# Editing a minibinder against a bacterial Hsp90 ATPase activator homologue

The target is the bacterial Activator of Hsp90 ATPase homologue 1/2-like C-terminal domain-containing protein.

Target sequence: MTERSIAHGSFTIERHYDAGPARVYRAFADPEQKKQWFGEGEPGTGVFDFREGGREYNTGKMGGDTYAFDCSFRDIVPDVRIVYSYEMHLNGQRISVSVASLEFRPEGAGTHLVVTEHGMFLDGLDTVEQRREGTEQLMDLLGGHLVKI

Starting binder: GSEVLQRAIAIIRRVISKPSVDAIIAMPSKREALRILRENPGASEEDRELVRELIQALKVFIVFGVPYETLRRFLKEFLPKVERVARGEPAN

The predicted pose of the binder on its target:
């Protein structure tokens, strides 16, 4: 178990989808769509208030542990970008704090999505490498969702 | 019924035997799982509950970045429940 520490990290992930920017943006903005690819937390526990100053909150449980994603939306330009800050919690303990952005760049009839994150990973309880890998997996799930709608 | 549980058993065994994000990504979405269950009208409520529980665990793993060993331990405890129900026995 590591003493108190902060590890800093940043990454950029890019994806190319056949769906146009409005459709890719809607997959994040529409709660019914986001539930399909991103998931919903424990029934009755989530918050999804998609507006500047709004909050997205979800929890999940596995192996006796409870995880929480607590997000604040900072800047939203429809069909163009979403900028947000978020924390991850494990059993009530904060394990990371990040700022992130999603840019929905037109690319022919499709979208060039650019995901950028800058984070502080606390007390060795998560790493930027694991966060990057998880984010790449989420963007692949998004791609699968976009093909099916 | 038993077709959807056999698919679940195969996926669980792949994940337990070796770390493979590809096996997890190949797991059907919640909507696809419900479609598969609808196309198998003999699926019991217990079958549906087990499939829902598996899908939820895999989504939690990806969304929250759960350590692989935690997922593997969960699946090792979960697999016998699915196997018993697939044989027509109680899950517990």
């Amino acid at each position: 178990m590591t003493e108190r520490s902060i590890a800093h990290g940043s990454f950029t992930i890019e994806r190319h989808y056949d769906a146009g920017p409005a459709r890719v943006y809607r997959a994040f903005a529409d709660p019914e769509q986001k539930k399909q690819w991103f998931g919903e937390g424990e029934p009755g526990t989530g918050v999804f208030d998609f507006r500047e100053g709004g909050r997205e909150y979800n929890t999940g449980k596995m192996g006796g542990d409870t995880y929480a994603f607590d997000c604040s939306f900072r800047d939203i330009v429809p069909d163009v970008r979403i900028v947000y800050s978020y924390e991850m919690h494990l059993n009530g303990q904060r394990i990371s704090v990040s700022v992130a952005s999603l840019e929905f760049r037109p690319e022919g009839a499709g979208t060039h999505l650019v995901v950028t994150e800058h984070g502080m990973f606390l007390d060795g309880l998560d790493t930027v490498e694991q966060r990057r890998e998880g984010t790449e997996q989420l963007m692949d799930l998004l791609g699968g969702h976009l093909v099916k709608i | 019924g038993s077709e959807v549980l056999q698919r679940a058993i195969a996926i669980i065994r792949r994940v337990i035997s070796k770390p493979s994000v590809d096996a997890i990504i190949a797991m059907p979405s919640k909507r696809e799982a419900l479609r598969i269950l609808r196309e198998n009208p003999g699926a019991s409520e217990e079958d549906r509950e087990l499939v829902r529980e598996l899908i939820q665990a895999l989504k939690v793993f990806i969304v929250f970045g759960v350590p692989y060993e935690t997922l593997r331990r969960f699946l090792k405890e979960f697999l016998p429940k699915v196997e018993r129900v697939a044989r027509g026995e109680p899950a517990n």

All structures and effects on binding described here are computed predictions, not measurements.

## Round 1: valine 60 and leucine 71 to tryptophan

Valine 60 and leucine 71 to tryptophan: a much worse binder, as predicted. In the parent (the best design so far), both residues rest against the target's Met62, and Val60 also meets the target's Gly60. The variant has no reliable placement. Two bulky rings may overcrowd this patch, though neither can be blamed alone.

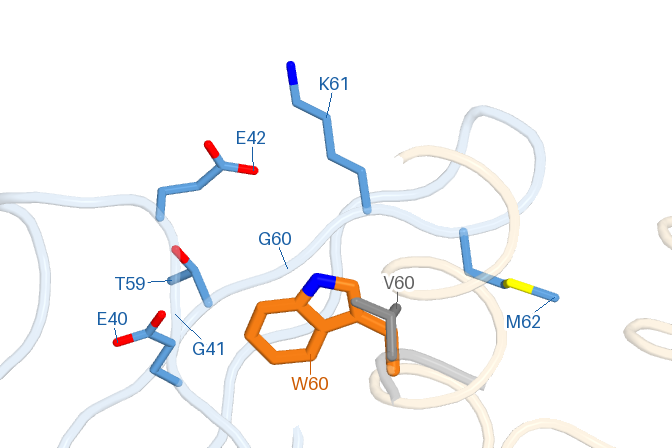
Valine 60 to tryptophan near target Gly60, Lys61 and Met62, with the old side chain gray, the new one orange and target residues blue. Here and below, any dashes link polar atoms that lie close in one sampled model; the discussion ignores those that don't recur across predictions.

## Round 2: isoleucine 25 to valine, phenylalanine 74 to isoleucine

With isoleucine 25 to valine and phenylalanine 74 to isoleucine, predicted binding holds steady. Position 25, in the binder's second helix, goes from no consistent contact to grazing target Gln137. Position 74, in the fourth helix, trades target Met62 for Gly63, so an aromatic ring seems dispensable there. The parent stays.

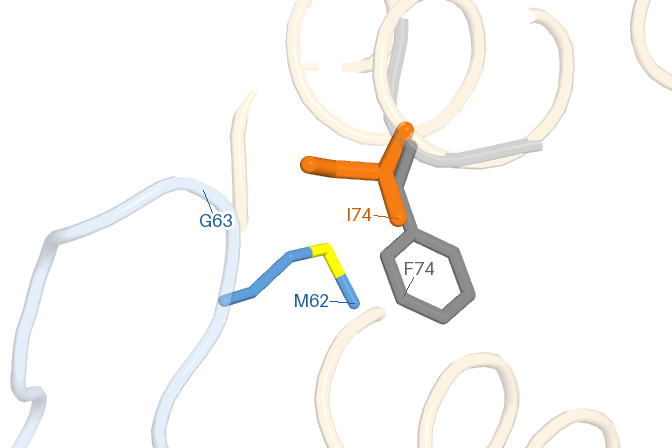
Phenylalanine 74 to isoleucine beside target Met62 and Gly63.

## Round 3: phenylalanine 64 to glutamine, phenylalanine 74 to valine

For this binder, phenylalanine 64 to glutamine with phenylalanine 74 to valine greatly hinders predicted binding. The parent's Phe64, ending the third helix, nestles among target Asn58, Thr59, Gly60, Tyr67, Ala68, Phe69 and Met88. Polar glutamine is probably a poor substitute in this partly aromatic pocket, and shortening Phe74 may also cost packing on target Met62. The variant cannot be placed with confidence.

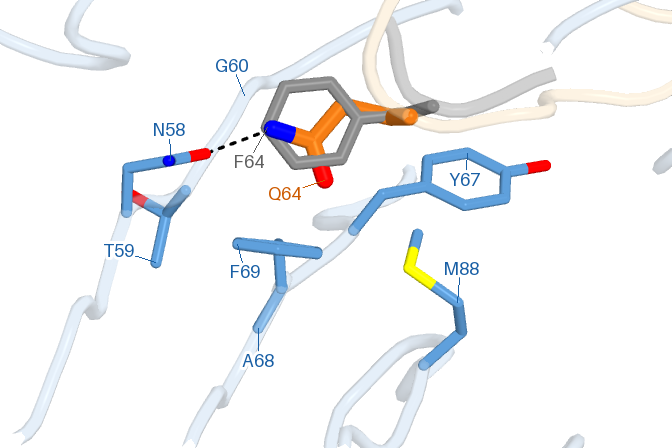
Phenylalanine 64 to glutamine among target Tyr67, Phe69 and Met88.

## Round 4: leucine 71 to methionine

Applied to this binder, leucine 71 to methionine is predicted to be detrimental to binding. This fourth-helix position still meets target Met62, but the binder shifts: its Pro67 settles on target Tyr67 while its Val60 leaves target Gly60. Compact, branched leucine may seat the binder better than flexible methionine.

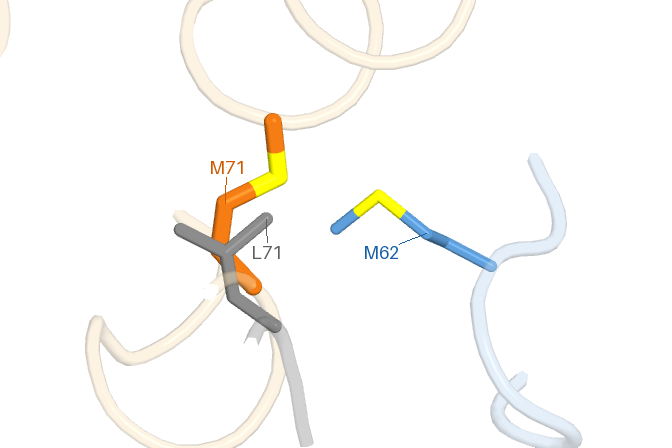
Leucine 71 to methionine beside target Met62, with the old binder laid onto the new pose.

## Round 5: glutamate 32 and phenylalanine 64 to glutamine

The variant taking glutamate 32 and phenylalanine 64 to glutamine is expected to bind more weakly than the parent. Its position on the target is uncertain. The binder's Glu32 has no lasting contact to lose, so suspicion falls again on removing the Phe64 ring from its pocket.

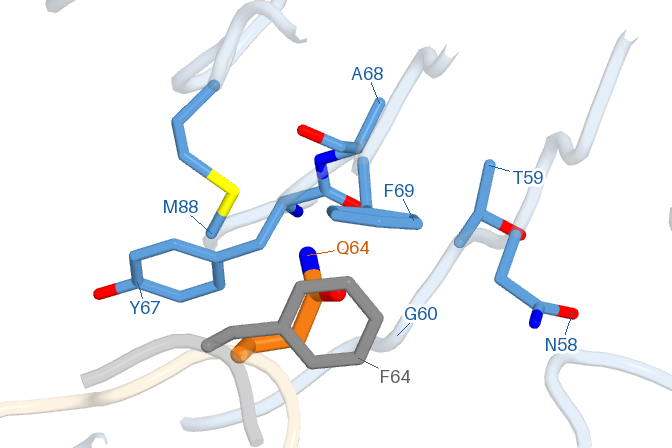
Phenylalanine 64 to glutamine near target Tyr67, Phe69 and Met88, with the variant laid onto the earlier pose.

## Round 6: valine 60 to histidine

Valine 60 to histidine: a far worse predicted binder. This single third-helix edit leaves no dependable pose. Valine lies against target Gly60 and Met62, and because glycine has no side chain, the approach is close to the backbone. Histidine, like tryptophan earlier, is probably too large, and it adds polarity too.

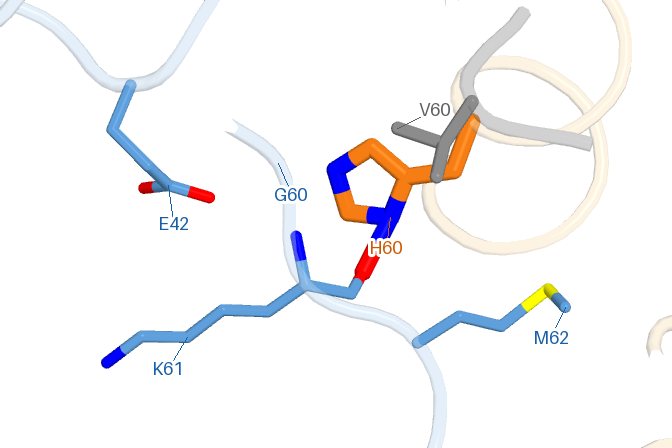
Valine 60 to histidine near target Gly60, Lys61 and Met62.

## Round 7: isoleucine 62 to leucine, valine 66 to histidine

With isoleucine 62 to leucine and valine 66 to histidine, modelled binding weakens sharply. The parent's Ile62 sits against Gln137, Leu138 and Leu141 on a target helix, while its loop residue Val66 covers target Met62 and Tyr67. No convincing complex emerges. A polar ring on a greasy patch is the more drastic change, but leucine's different branching could also matter.

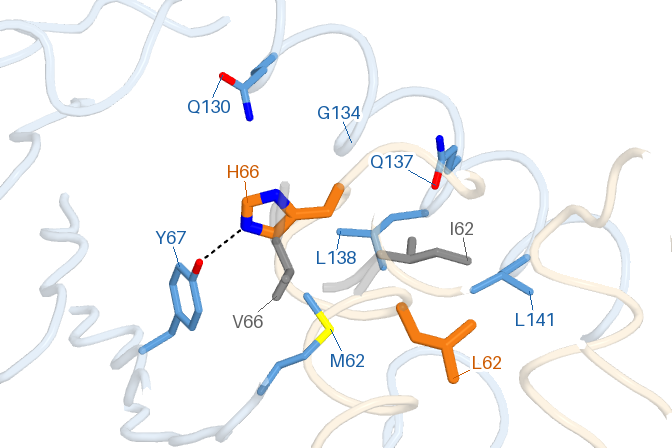
Isoleucine 62 to leucine and valine 66 to histidine, with target Met62, Tyr67, Gln137, Leu138 and Leu141.

## Round 8: alanine 57 to valine, proline 67 to leucine

For this binder, alanine 57 to valine with proline 67 to leucine hinders predicted binding. The parent's Ala57 only brushes target Met62, and its Pro67 only brushes target Tyr67. The variant's placement is unreliable, which such light contacts do little to explain. Proline may brace the binder's loop, or valine may fit its helix less well than alanine.

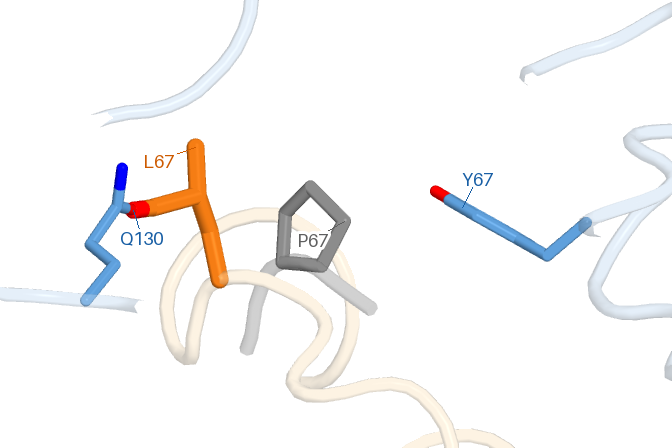
Proline 67 to leucine near target Tyr67 and Gln130.

## Round 9: phenylalanine 64 to lysine, arginine 73 to tyrosine

Phenylalanine 64 to lysine with arginine 73 to tyrosine is predicted to be highly detrimental to binding, and yields no trustworthy pose. The binder's Arg73 has no regular target partner. The likelier cause is lysine, which would bring a charge into the pocket lined by target Tyr67, Phe69 and Met88.

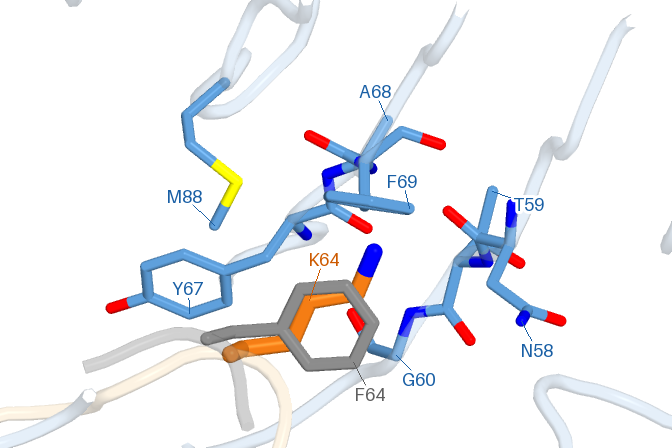
Phenylalanine 64 to lysine near target Tyr67, Phe69 and Met88, with the variant laid onto the earlier pose.

## Round 10: leucine 34 to phenylalanine, lysine 59 to arginine

Against the parent, the variant with leucine 34 to phenylalanine and lysine 59 to arginine is predicted to bind more tightly. Position 34, in the second helix, stays off the target. Position 59, in the third, exchanges a hydrogen bond to the backbone of target Gln36 for packing on target Gly39.

The binder's Val60 gains target Lys61 and Tyr67, and its Phe74 gains target Gly63, although its Gly65 loses a backbone hydrogen bond to target Gln130. The broader packing may explain the gain, but neither edit is isolated. Both carry into the new parent.

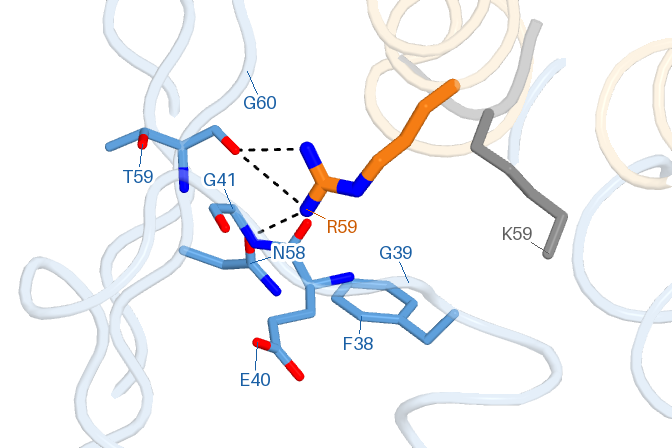
Lysine 59 to arginine near target Gly39, Glu40 and Asn58.

## Round 11: arginine 38 to lysine

Arginine 38 to lysine: no appreciable change in predicted binding. This second-helix position keeps its positive charge and makes no stable target contact either way. The edit is not kept.

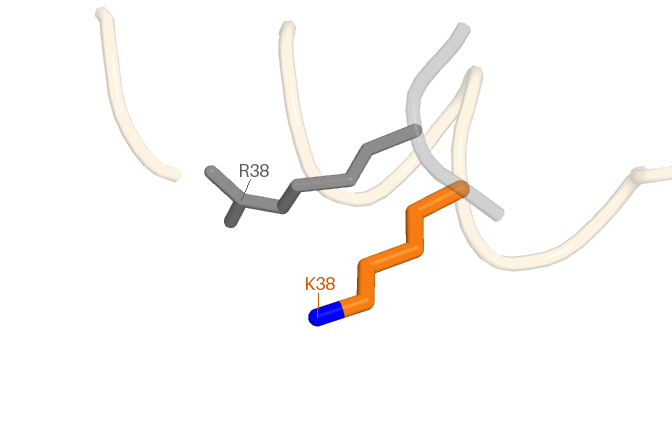
Arginine 38 to lysine, with no target residue close enough to draw.

## Round 12: methionine 27 to glutamate, arginine 59 to isoleucine

With methionine 27 to glutamate and arginine 59 to isoleucine, computed binding stays about level. The binder's Glu27 meets target Leu141, where methionine had no settled contact, while its Ile59 leaves target Gly39 and just reaches target Glu40.

The binder shifts, so that its Ala23 makes a backbone hydrogen bond to target Gln137 and its Ile24 meets target Asp140, but its Leu71 loses target Met62. Gains and losses may cancel. The parent is unchanged.

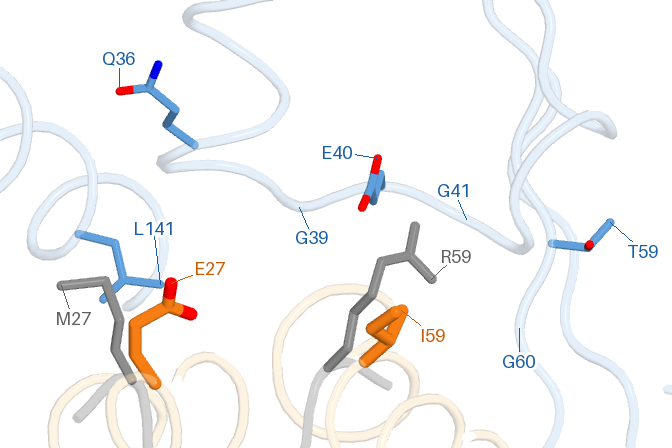
Arginine 59 to isoleucine and methionine 27 to glutamate, with target Gly39, Glu40 and Leu141.

## Round 13: proline 28 to alanine, arginine 59 to lysine

For this binder, proline 28 to alanine with arginine 59 to lysine helps predicted binding. The restored Lys59 gives up arginine's contact with target Gly39 and hydrogen-bonds to target Asn58 and the backbone of target Thr59. The binder's Arg31 gains a hydrogen bond to the backbone of target Gln36.

Position 28 stays clear of the target, but alanine may steady the second helix. Since the starting design also has Lys59, without these bonds, lysine's context seems to matter. Both edits are carried forward.

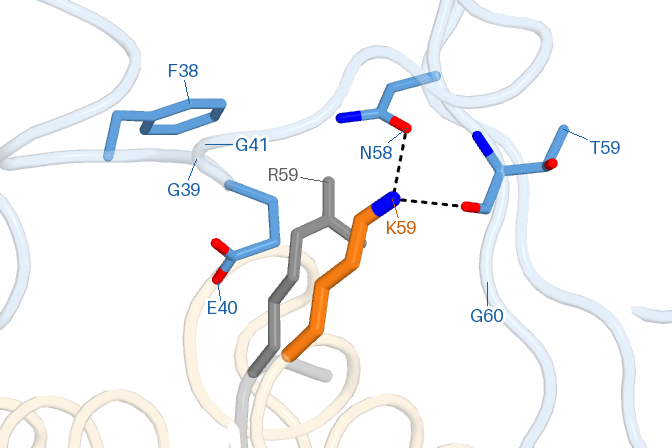
Arginine 59 to lysine near target Gly39, Asn58 and Thr59.

## Round 14: alanine 23 to tyrosine, lysine 30 to phenylalanine

Alanine 23 to tyrosine with lysine 30 to phenylalanine is predicted to be very damaging to binding. The parent's Ala23 tucks against target Gln137 and Leu141, whereas tyrosine lies on target Glu133. The parent's Lys30 touches the oppositely charged target Glu40, a contact phenylalanine drops.

The binder's Arg31 also loses its bond to target Gln36. New contacts, including binder Met27 with target Gln137 and binder Gln56 with target Lys61, do not compensate. The rings may unseat the second helix.

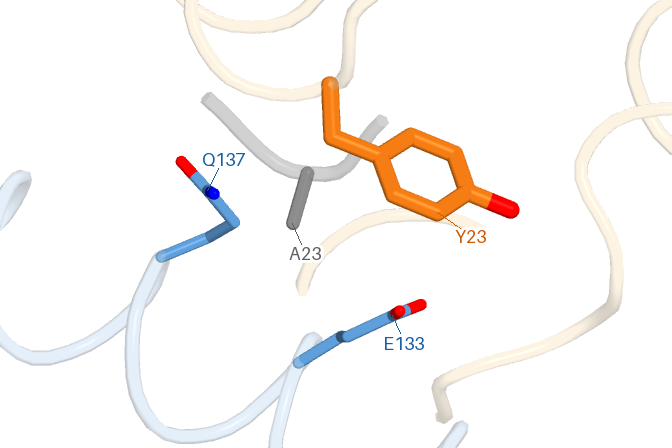
Alanine 23 to tyrosine near target Glu133 and Gln137, with the old binder laid onto the new pose.

## Round 15: arginine 38 to lysine

The arginine 38 to lysine variant is expected to bind more tightly than the parent. Position 38 still has no consistent target contact, but the binder's Gln56 gains a hydrogen bond to the backbone of target Lys61. The same edit is neutral on an earlier parent, and the contacts do not explain how it acts here. This variant becomes the parent.

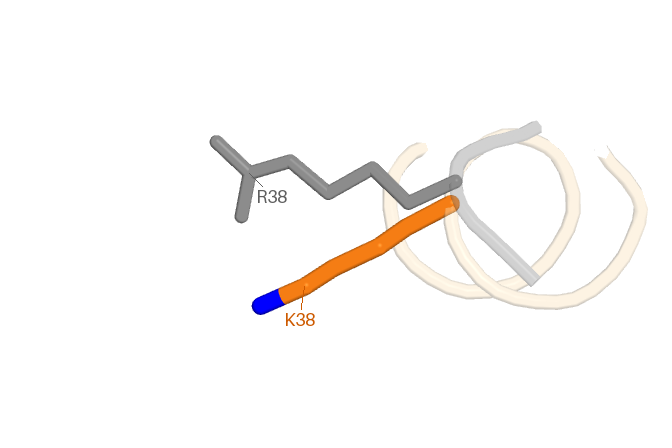
Arginine 38 to lysine, with no target residue within drawing range.

## Round 16: aspartate 22 to glutamate, alanine 23 to aspartate

Aspartate 22 to glutamate and alanine 23 to aspartate: a much worse binder in the prediction. Position 22 loses its faint touch on target Gln137. Position 23 loses its backbone hydrogen bond to that residue and its packing on both Gln137 and Leu141 of the target.

The binder's Val63 gains target Leu138, but its Arg31 again releases target Gln36. Charged aspartate probably suits this snug spot poorly, though the edits are not separated. Neither is kept.

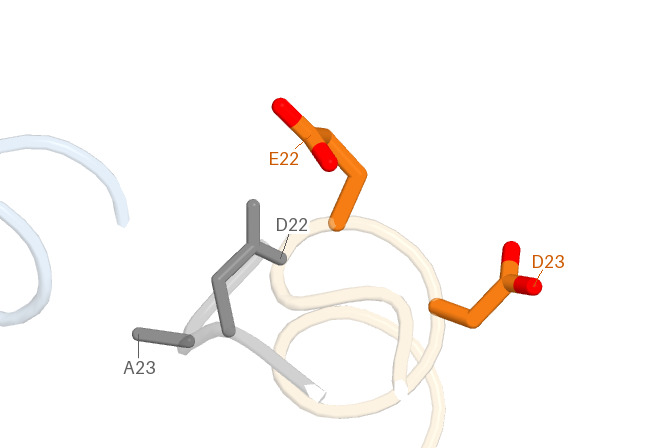
Aspartate 22 to glutamate and alanine 23 to aspartate, with the old binder laid onto the new pose and no target residue close enough to draw.

## The resulting design

The best design comes from round 15: GSEVLQRAIAIIRRVISKPSVDAIIAMASKREAFRILKENPGASEEDRELVRELIQALKVFIVFGVPYETLRRFLKEFLPKVERVARGEPAN

It differs from the start by proline 28 to alanine, leucine 34 to phenylalanine and arginine 38 to lysine. Its interface is confidently modelled and its predicted binding is far better, although none of these residues contacts the target consistently.

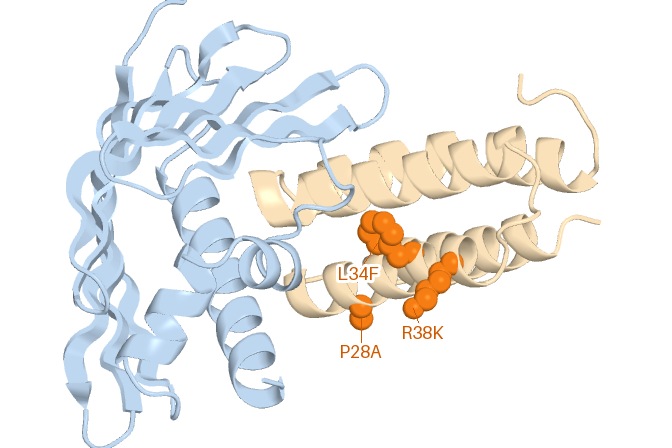
The whole final complex, with the target pale blue, the binder pale orange and side chains that differ from the start as orange spheres.

## What this target wants

The predictions favor a hydrophobic center on the binder. Phe64 fills the pocket at target Tyr67, Phe69 and Met88, and compact Val60 lies across target Gly60 to Met62. Leu71 and Phe74 also cover target Met62, with isoleucine apparently tolerated at 74. The binder's Val66 meets target Tyr67, and its unedited Val63 meets target Phe38.

Around this center, they favor a small Ala23 against target Gln137 and Leu141, with the binder's Lys59, Gln56 and Arg31 hydrogen-bonding to the target's backbone. Position 59 appears the most forgiving of the edited positions here.

They disfavor polar or charged residues at binder position 64, large rings at 60, methionine at 71 and, on evidence from paired edits only, bulk or charge at 23 and changes to Ile62, Val66, Ala57 or Pro67. With those features preserved, the predictions favor exploring second-helix positions that do not themselves touch the target.